# Editing a helical minibinder against a Listeria GIY-YIG nuclease family protein

The starting design is a 75-residue minibinder that lays its fourth helix along a helix of the target, a GIY-YIG nuclease family protein from Listeria.

Target sequence: MNKNNRKELIRAYKEKAPDAGVYRFISRESGKFLIDNTMDLKGIANKLAFGVKIGAGNMLPPEMAKEAKQYGIETIDFEILEKVDIKPEMTKADIKEENDLLLSLWLERENL

Starting design: SEVDREVEAALQRVKRKLGLTDEELDKMRRVVFNGASVAVFKGLPSPLRFGIYAEILNLFRLLRELRYEAAQAAQ

Modelled complex:
């Protein structure tokens, strides 16, 4: 198996893995934000995109839902802060364990 | 096991690097080997907690790598 085939196998493995990471929602109008993690970053992004499509923010966490009601859902940004770098030896439980620790590091950085 | 001894040696290096007490090191050992929560460190100053969490992350990665390599060598 040559170098290019190995790169494709590694890429395919990473594409199968959970979309795990740490993210934030932030209100551009007030600067209020929250930081959380998920095993499905795309799912979180899709929830916001759906809210924008229908013009409502009630699917967001309560603090962001209030911001969306006051200022408009389009003023809420979703930002990926850090993805878990998934390796072949990691189980789903290992990925969650690392993801939870990354969240703890991000919360300490923001004094939360 | 040889894996456990290597991770324990890394724990001792972290103790010296961060200036941890024996109690703090024991808590770190419980997190790394026994799945204890990092909440056990909440009473510590934020810069030290950050250092501890960063080192726990490194130790989790080391332990997983060593276990994976040991399993590959056996089969």
């Amino acid at each position: 198996m040559n170098k290019n085939n190995r790169k494709e196998l590694i890429r395919a493995y990473k594409e199968k893995a959970p979309d795990a990471g740490v993210y934030r929602f932030i209100s551009r109008e007030s600067g209020k934000f929250l930081i959380d993690n998920t095993m499905d970053l795309k799912g979180i992004a899709n929830k916001l995109a759906f809210g924008v499509k229908i013009g409502a923010g009630n699917m967001l966490p309560p603090e962001m839902a209030k911001e969306a009601k006051q200022y408009g859902i389009e003023t809420i940004d979703f930002e990926i802060l850090e993805k878990v770098d998934i390796k072949p030896e990691m189980t789903k439980a290992d990925i969650k364990e690392e993801n939870d620790l990354l969240l703890s590091l991000w919360l300490e950085r923001e004094n939360l | 096991s040889e894996v456990d001894r290597e991770v324990e040696a890394a724990l001792q290096r972290v103790k010296r690097k961060l200036g941890l007490t024996d109690e703090e090191l024991d808590k770190m050992r419980r997190v790394v080997f026994n799945g204890a929560s990092v909440a056990v460190f909440k009473g510590l100053p934020s810069p030290l907690r950050f250092g501890i969490y960063a080192e726990i992350l490194n130790l989790f990665r080391l332990l997983r790598e060593l276990r994976y390599e040991a399993a590959q060598a056996a089969q």

Structures and outcomes alike come from computational prediction, with nothing measured in a lab. Residues discussed with numbers of 88 and above are the target's, and lower numbers are the binder's.

The target presents a hydrophobic middle, Leu101 and Leu105, which the binder covers with Phe50, Tyr53, Ile56, Leu57 and Phe60. Acids flank it: Glu108 meets Ser46 and Arg49 at one end, while Asp94, Glu97 and Glu98 face Arg61 and Arg64 at the other. Beyond them, Tyr68 reaches a target loop.

## The edges of the interface

The first design puts serine in place of Ala54, which grazes Leu105, and arginine in place of Glu65, which sits near the like-charged Glu89. The modelled interaction gets stronger, and this becomes the running best. Ser54 still only grazes Leu105, and Arg65 finds no lasting partner. Relief of charge repulsion is a plausible cause, though the edits are not separated.

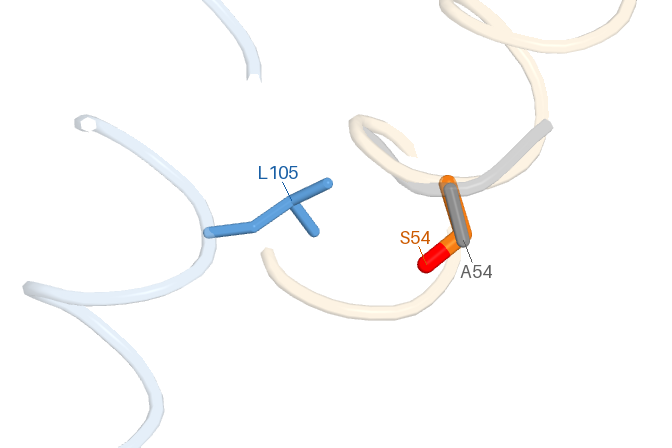
Serine in place of Ala54 near Leu105, with the old side chain gray, the new one orange and target residues blue. Here and below, any dashes link polar atoms that lie close in one sampled model; the description keeps to bonds found in a majority of the models.

Next come tyrosine in place of Ser46, which hydrogen-bonds to Glu108, and lysine in place of Arg61, which forms a salt bridge with Glu98. The design scores below the running best. The binder sits differently, with Tyr46 against Met90, Asp94 and Glu98, and Lys61 against Glu108. Losing polar contacts at both ends may unsettle the original placement.

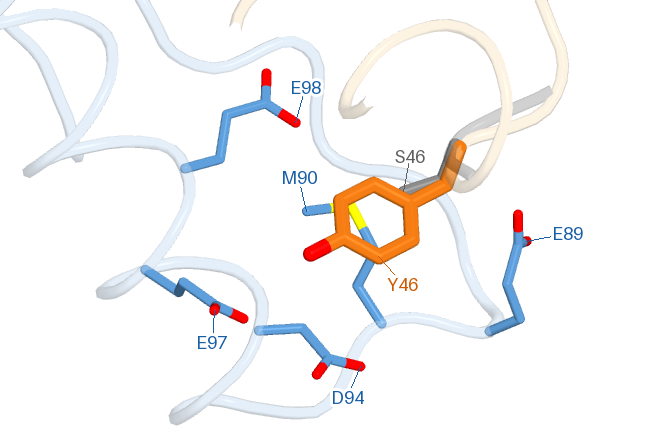
Tyrosine in place of Ser46 near Met90, Asp94 and Glu98, with the old binder laid onto the new pose.

Alanine goes in place of Arg49, the salt-bridge partner of Glu108, and glutamate in place of Tyr68, which rests against Glu89. The modelled interaction weakens. Ala49 touches Glu108 but cannot pair with its charge, Glu68 brings like charge to Glu89, and Arg64 loses its bridge to Glu97. Both edits probably suit this acidic surface poorly.

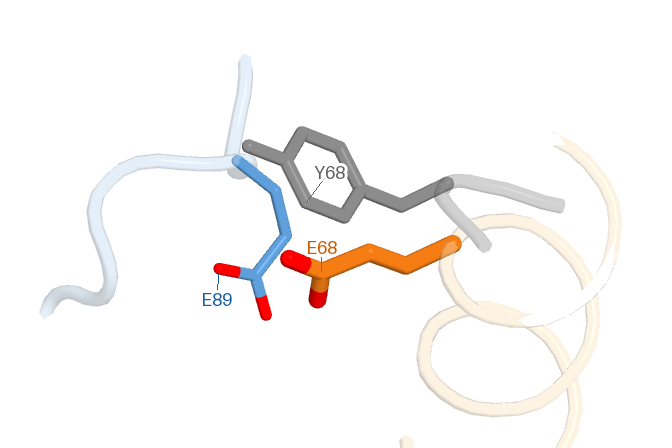
Glutamate in place of Tyr68, beside Glu89.

Glutamate in place of Tyr68 returns, now with leucine in place of Phe60, which lies over Glu97 and Leu101. This design scores level with the running best, which stays. Leu60 keeps only Glu97, Glu68 scarcely reaches Glu89, and the Arg64–Glu97 bridge is lost again. This hints that Arg49 matters more than Tyr68, unless Leu60 masks a cost.

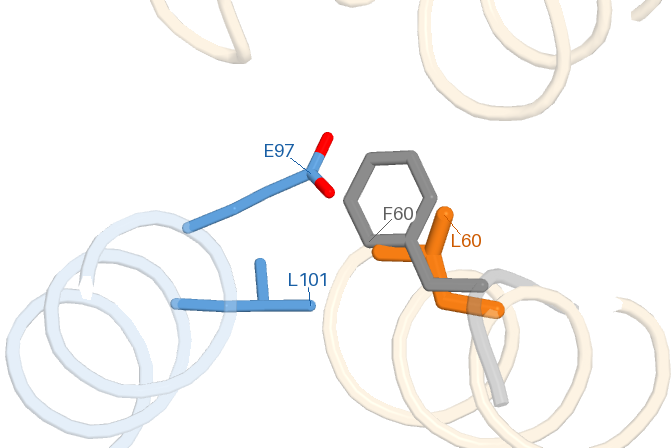
Leucine in place of Phe60, with Glu97 and Leu101.

## Around the target's Glu108 and Leu105

Both polar partners of Glu108 change together, with methionine in place of Ser46 and tyrosine in place of Arg49. The modelled interaction gets much weaker. The binder cannot be placed reliably, so its new contacts are unknown; losing both the hydrogen bond and the salt bridge may be responsible.

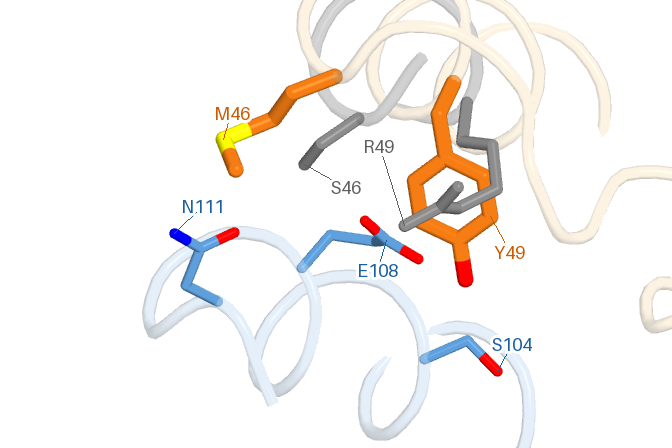
Methionine in place of Ser46 and tyrosine in place of Arg49 near Ser104, Glu108 and Asn111, laid onto the earlier design's pose.

Another design has tyrosine in place of Ser46, the hydrogen-bond partner of Glu108, and tryptophan in place of Phe50, which in the running best lies against Leu105 and Arg109. It scores far below the running best. Tyr46 touches Glu108 without the hydrogen bond, and Trp50 keeps only Leu105. Two enlarged side chains may crowd this end.

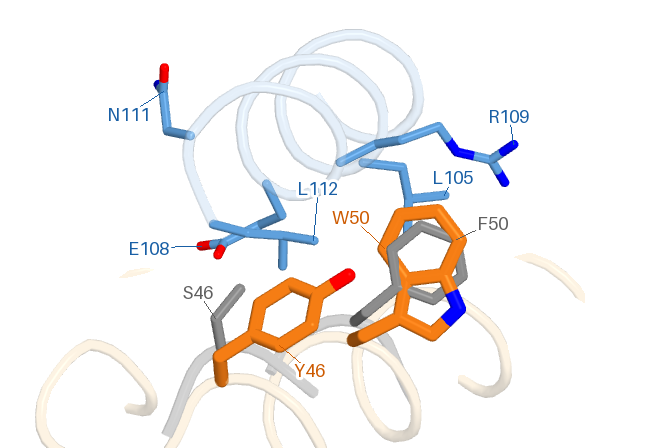
Tyrosine in place of Ser46 and tryptophan in place of Phe50, with Leu105, Glu108 and Arg109.

Tyrosine in place of Phe50, the neighbour of Leu105 and Arg109, is paired with valine in place of Ile56, which touches Leu101. The modelled interaction is essentially unchanged, and neither edit is kept. Tyr50 holds Leu105 and hydrogen-bonds to Arg109, while Val56 and the nearby Val38 both meet Leu101. These conservative edits seem to preserve the hydrophobic cover.

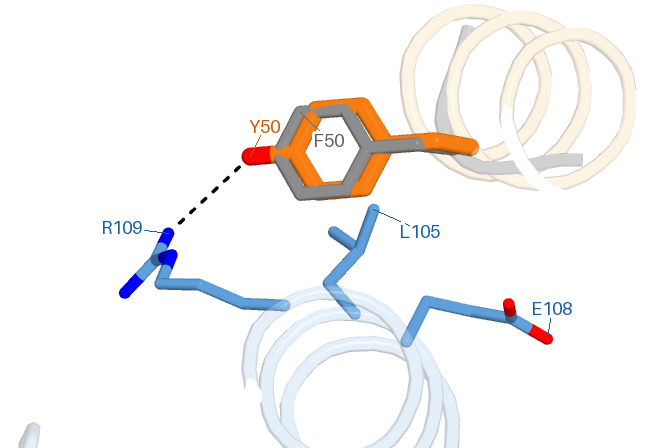
Tyrosine in place of Phe50, with Leu105, Glu108 and Arg109.

## Around the target's Leu101 and Glu97

On the binder's third helix, isoleucine goes in place of Val38, which only brushes Leu101 and Ser104. With it comes leucine in place of Phe60, which covers Glu97 and Leu101. The design scores above the running best, and both edits carry forward. Ile38 settles against Leu101 as Leu60 withdraws from it. Arg64 gains a salt bridge to Asp94, and Tyr68 reaches Pro88. The longer isoleucine may take over covering Leu101 while the smaller leucine lets the helix seat better, but neither is tested alone.

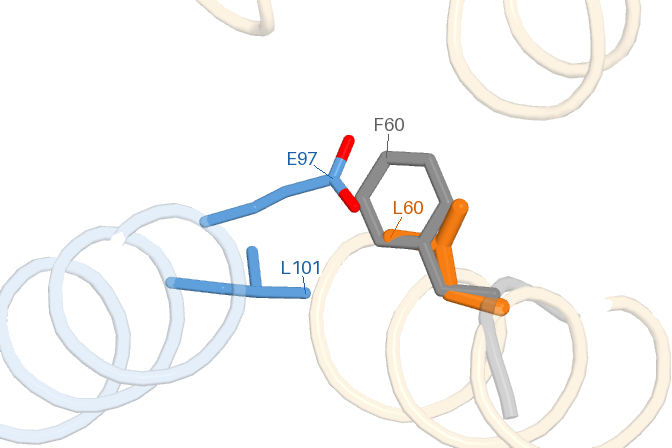
Leucine in place of Phe60, shown against Glu97 and Leu101.

Histidine then goes in place of Ile38, the new partner of Leu101, and tyrosine in place of Arg64, which touches Met90 and bridges Asp94, Glu97 and Glu98. The modelled interaction weakens sharply. His38 meets Asp100 and Leu101 and hydrogen-bonds to Ser104, but Tyr64 merely rests on Met90 and Asp94, and Tyr68 loses Pro88. The added contacts apparently cannot make up for the missing salt bridges.

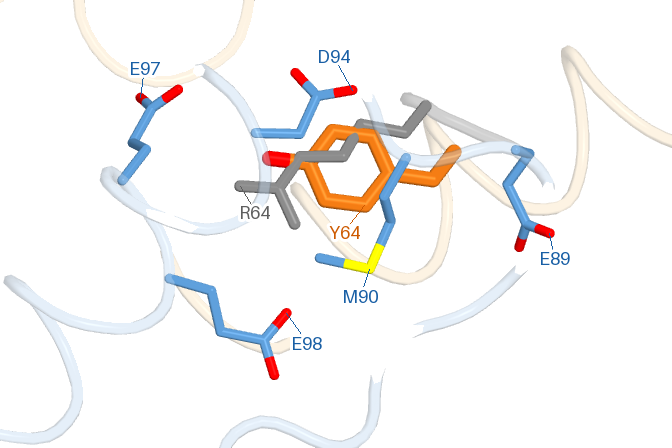
Tyrosine in place of Arg64, with Met90, Asp94, Glu97 and Glu98.

## The hydrophobic middle and its acidic flanks

This design carries aspartate in place of Phe50, which covers Leu105 and Arg109, and tryptophan in place of Leu57, which sits against Glu98 and Leu101. It falls far below the running best, and no dependable pose emerges. A carboxylate is a poor partner for leucine, and tryptophan may be too bulky mid-interface; either could be the cause.

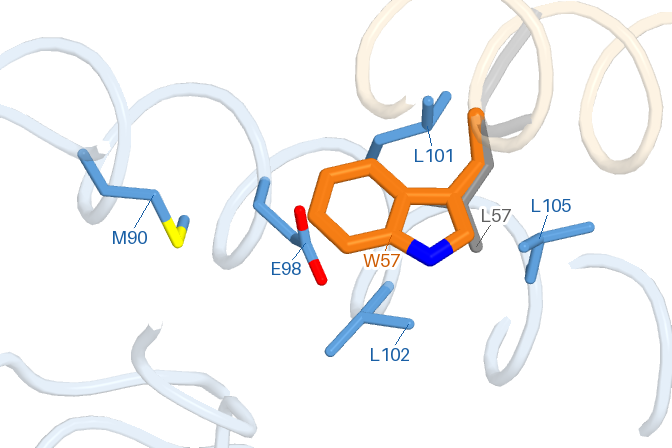
Tryptophan in place of Leu57 near Glu98, Leu101 and Leu105, laid onto the earlier design's pose.

Glutamate in place of Arg49, which bridges to Glu108, accompanies tryptophan in place of Phe50, which contacts Leu105 and Arg109. The modelled interaction becomes far weaker. Trp50 keeps both contacts and adds Glu108, whereas Glu49 sets acid against acid. Charge reversal is the likelier cause, although both designs containing Trp50 fare badly.

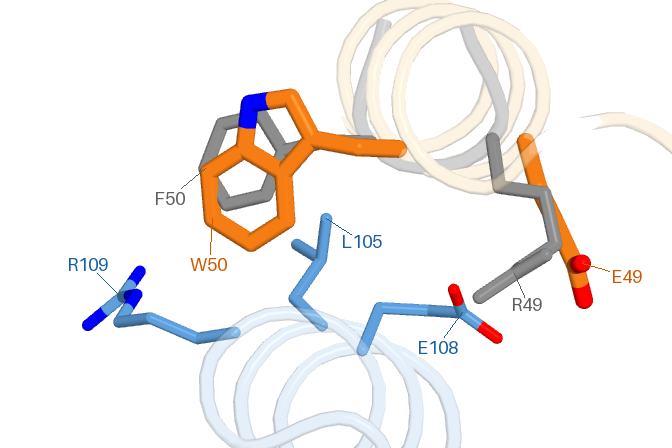
Glutamate in place of Arg49 and tryptophan in place of Phe50, with Leu105, Glu108 and Arg109.

Asparagine goes in place of Arg49, opposite Glu108, and methionine in place of Arg64, opposite Asp94, Glu97 and Glu98. The result scores far below the running best. The binder's position is too uncertain to read contacts from, plausibly because neutral side chains remove the charge pairing at both ends.

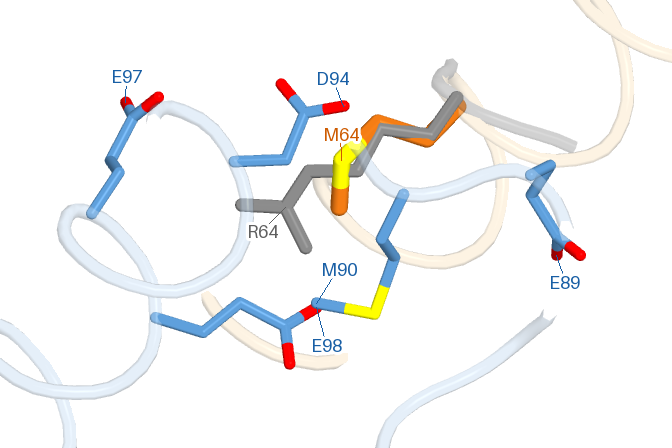
Methionine in place of Arg64, with Met90, Asp94, Glu97 and Glu98.

Phenylalanine in place of Tyr53, which spans Leu101, Ser104, Leu105 and Glu108, joins tyrosine in place of Arg64, the partner of the acidic cluster. The modelled interaction is much weaker. Phe53 keeps the same neighbours. Tyr64 touches Asp94 and hydrogen-bonds to Glu97 but forms no salt bridge, and Tyr68 loses Pro88. As before, the missing arginine is the main suspect.

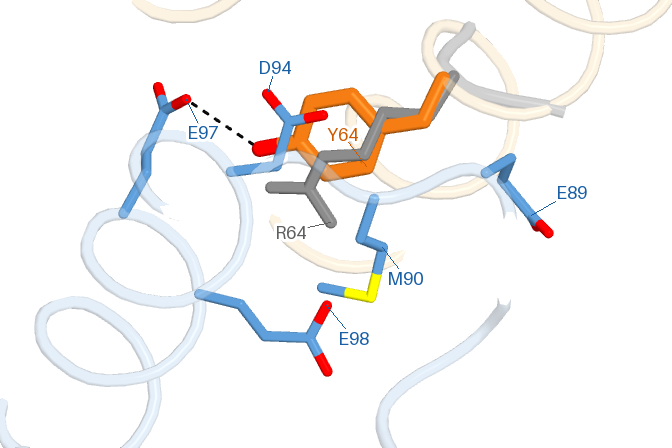
Tyrosine in place of Arg64, among Asp94, Glu97 and Glu98.

## The rim beside the target's Glu97 and Glu108

Arginine goes in place of Ser46, which hydrogen-bonds to Glu108, and lysine in place of Leu60, which touches Glu97. The modelled interaction holds steady, so the running best stays. Arg46 hydrogen-bonds to Asn111 and the backbone of Glu108. Lys60 bridges to Glu97, but Arg64 loses its bridge to Asp94, so gains and losses may cancel.

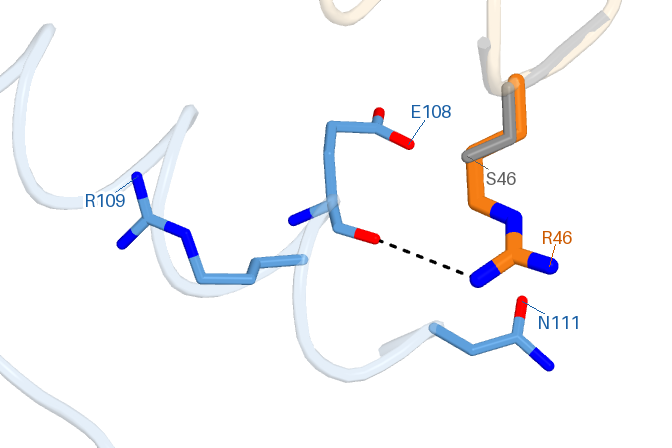
Arginine in place of Ser46, with Glu108, Arg109 and Asn111.

Lysine in place of Leu60, beside Glu97, appears again with glutamate in place of Pro47, which has no lasting target contact. The design scores about even with the running best and is not kept. Glu47 finds no partner either, and the same exchange of salt bridges recurs, suggesting that lysine here redistributes the charge pairing without improving it.

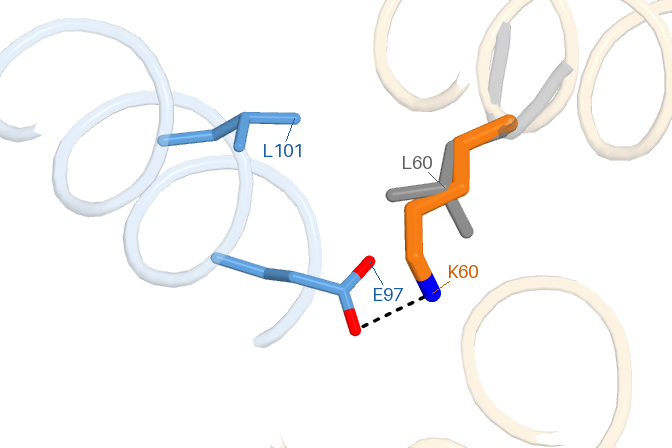
Lysine in place of Leu60, with Glu97 and Leu101.

Methionine goes in place of Leu57, which contacts Glu98 and Leu101, and histidine in place of Leu60, which contacts Glu97. The modelled interaction gets weaker. Met57 additionally reaches Leu102 and His60 keeps Glu97, but Tyr53 loses Leu101, Arg64 its Asp94 bridge, and Tyr68 its hold on Pro88. The pair may disturb how the whole helix seats.

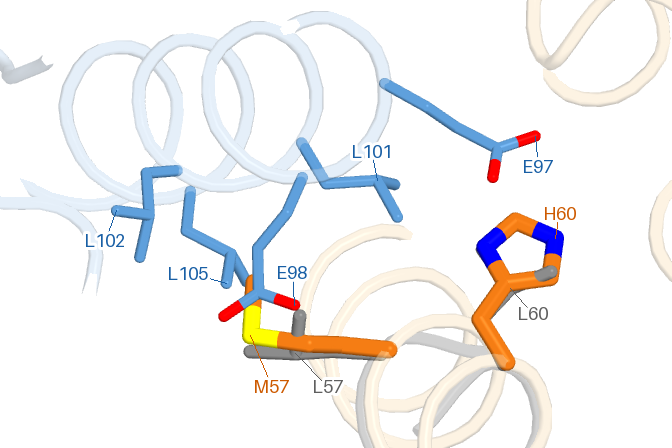
Methionine in place of Leu57 and histidine in place of Leu60, with Glu97, Glu98, Leu101 and Leu102.

## What the target wants from a binder

The best design overall carries Ile38, Ser54, Leu60 and Arg65. It scores far above the start, with a confidently predicted interface.

Final design: SEVDREVEAALQRVKRKLGLTDEELDKMRRVVFNGASIAVFKGLPSPLRFGIYSEILNLLRLLRRLRYEAAQAAQ

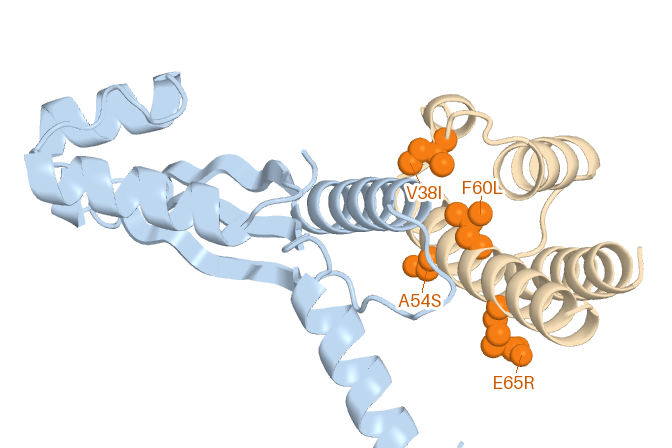
The whole final complex, target pale blue and binder pale orange, with side chains that differ from the start as orange spheres.

The predictions favor a hydrophobic middle held between positive charges. On the binder, Ile38, Tyr53, Ile56 and Leu57 cover the target's Leu101, while Tyr53 and a phenylalanine or tyrosine at 50 cover Leu105. Arg49 pairs with Glu108, Arg61 with Glu98, and Arg64 with Asp94, Glu97 and Glu98. Every design that replaces one of these arginines scores lower, though always alongside a second edit.

Position 46 appears to suit a hydrogen-bond donor such as serine or arginine, and position 60 accepts leucine or lysine. The predictions argue against acids facing the target's acids, especially at 49, and against neutral residues at 49 or 64. More tentatively, they disfavor tyrosine or methionine at 46, aspartate at 50, and tryptophan at 50 or 57.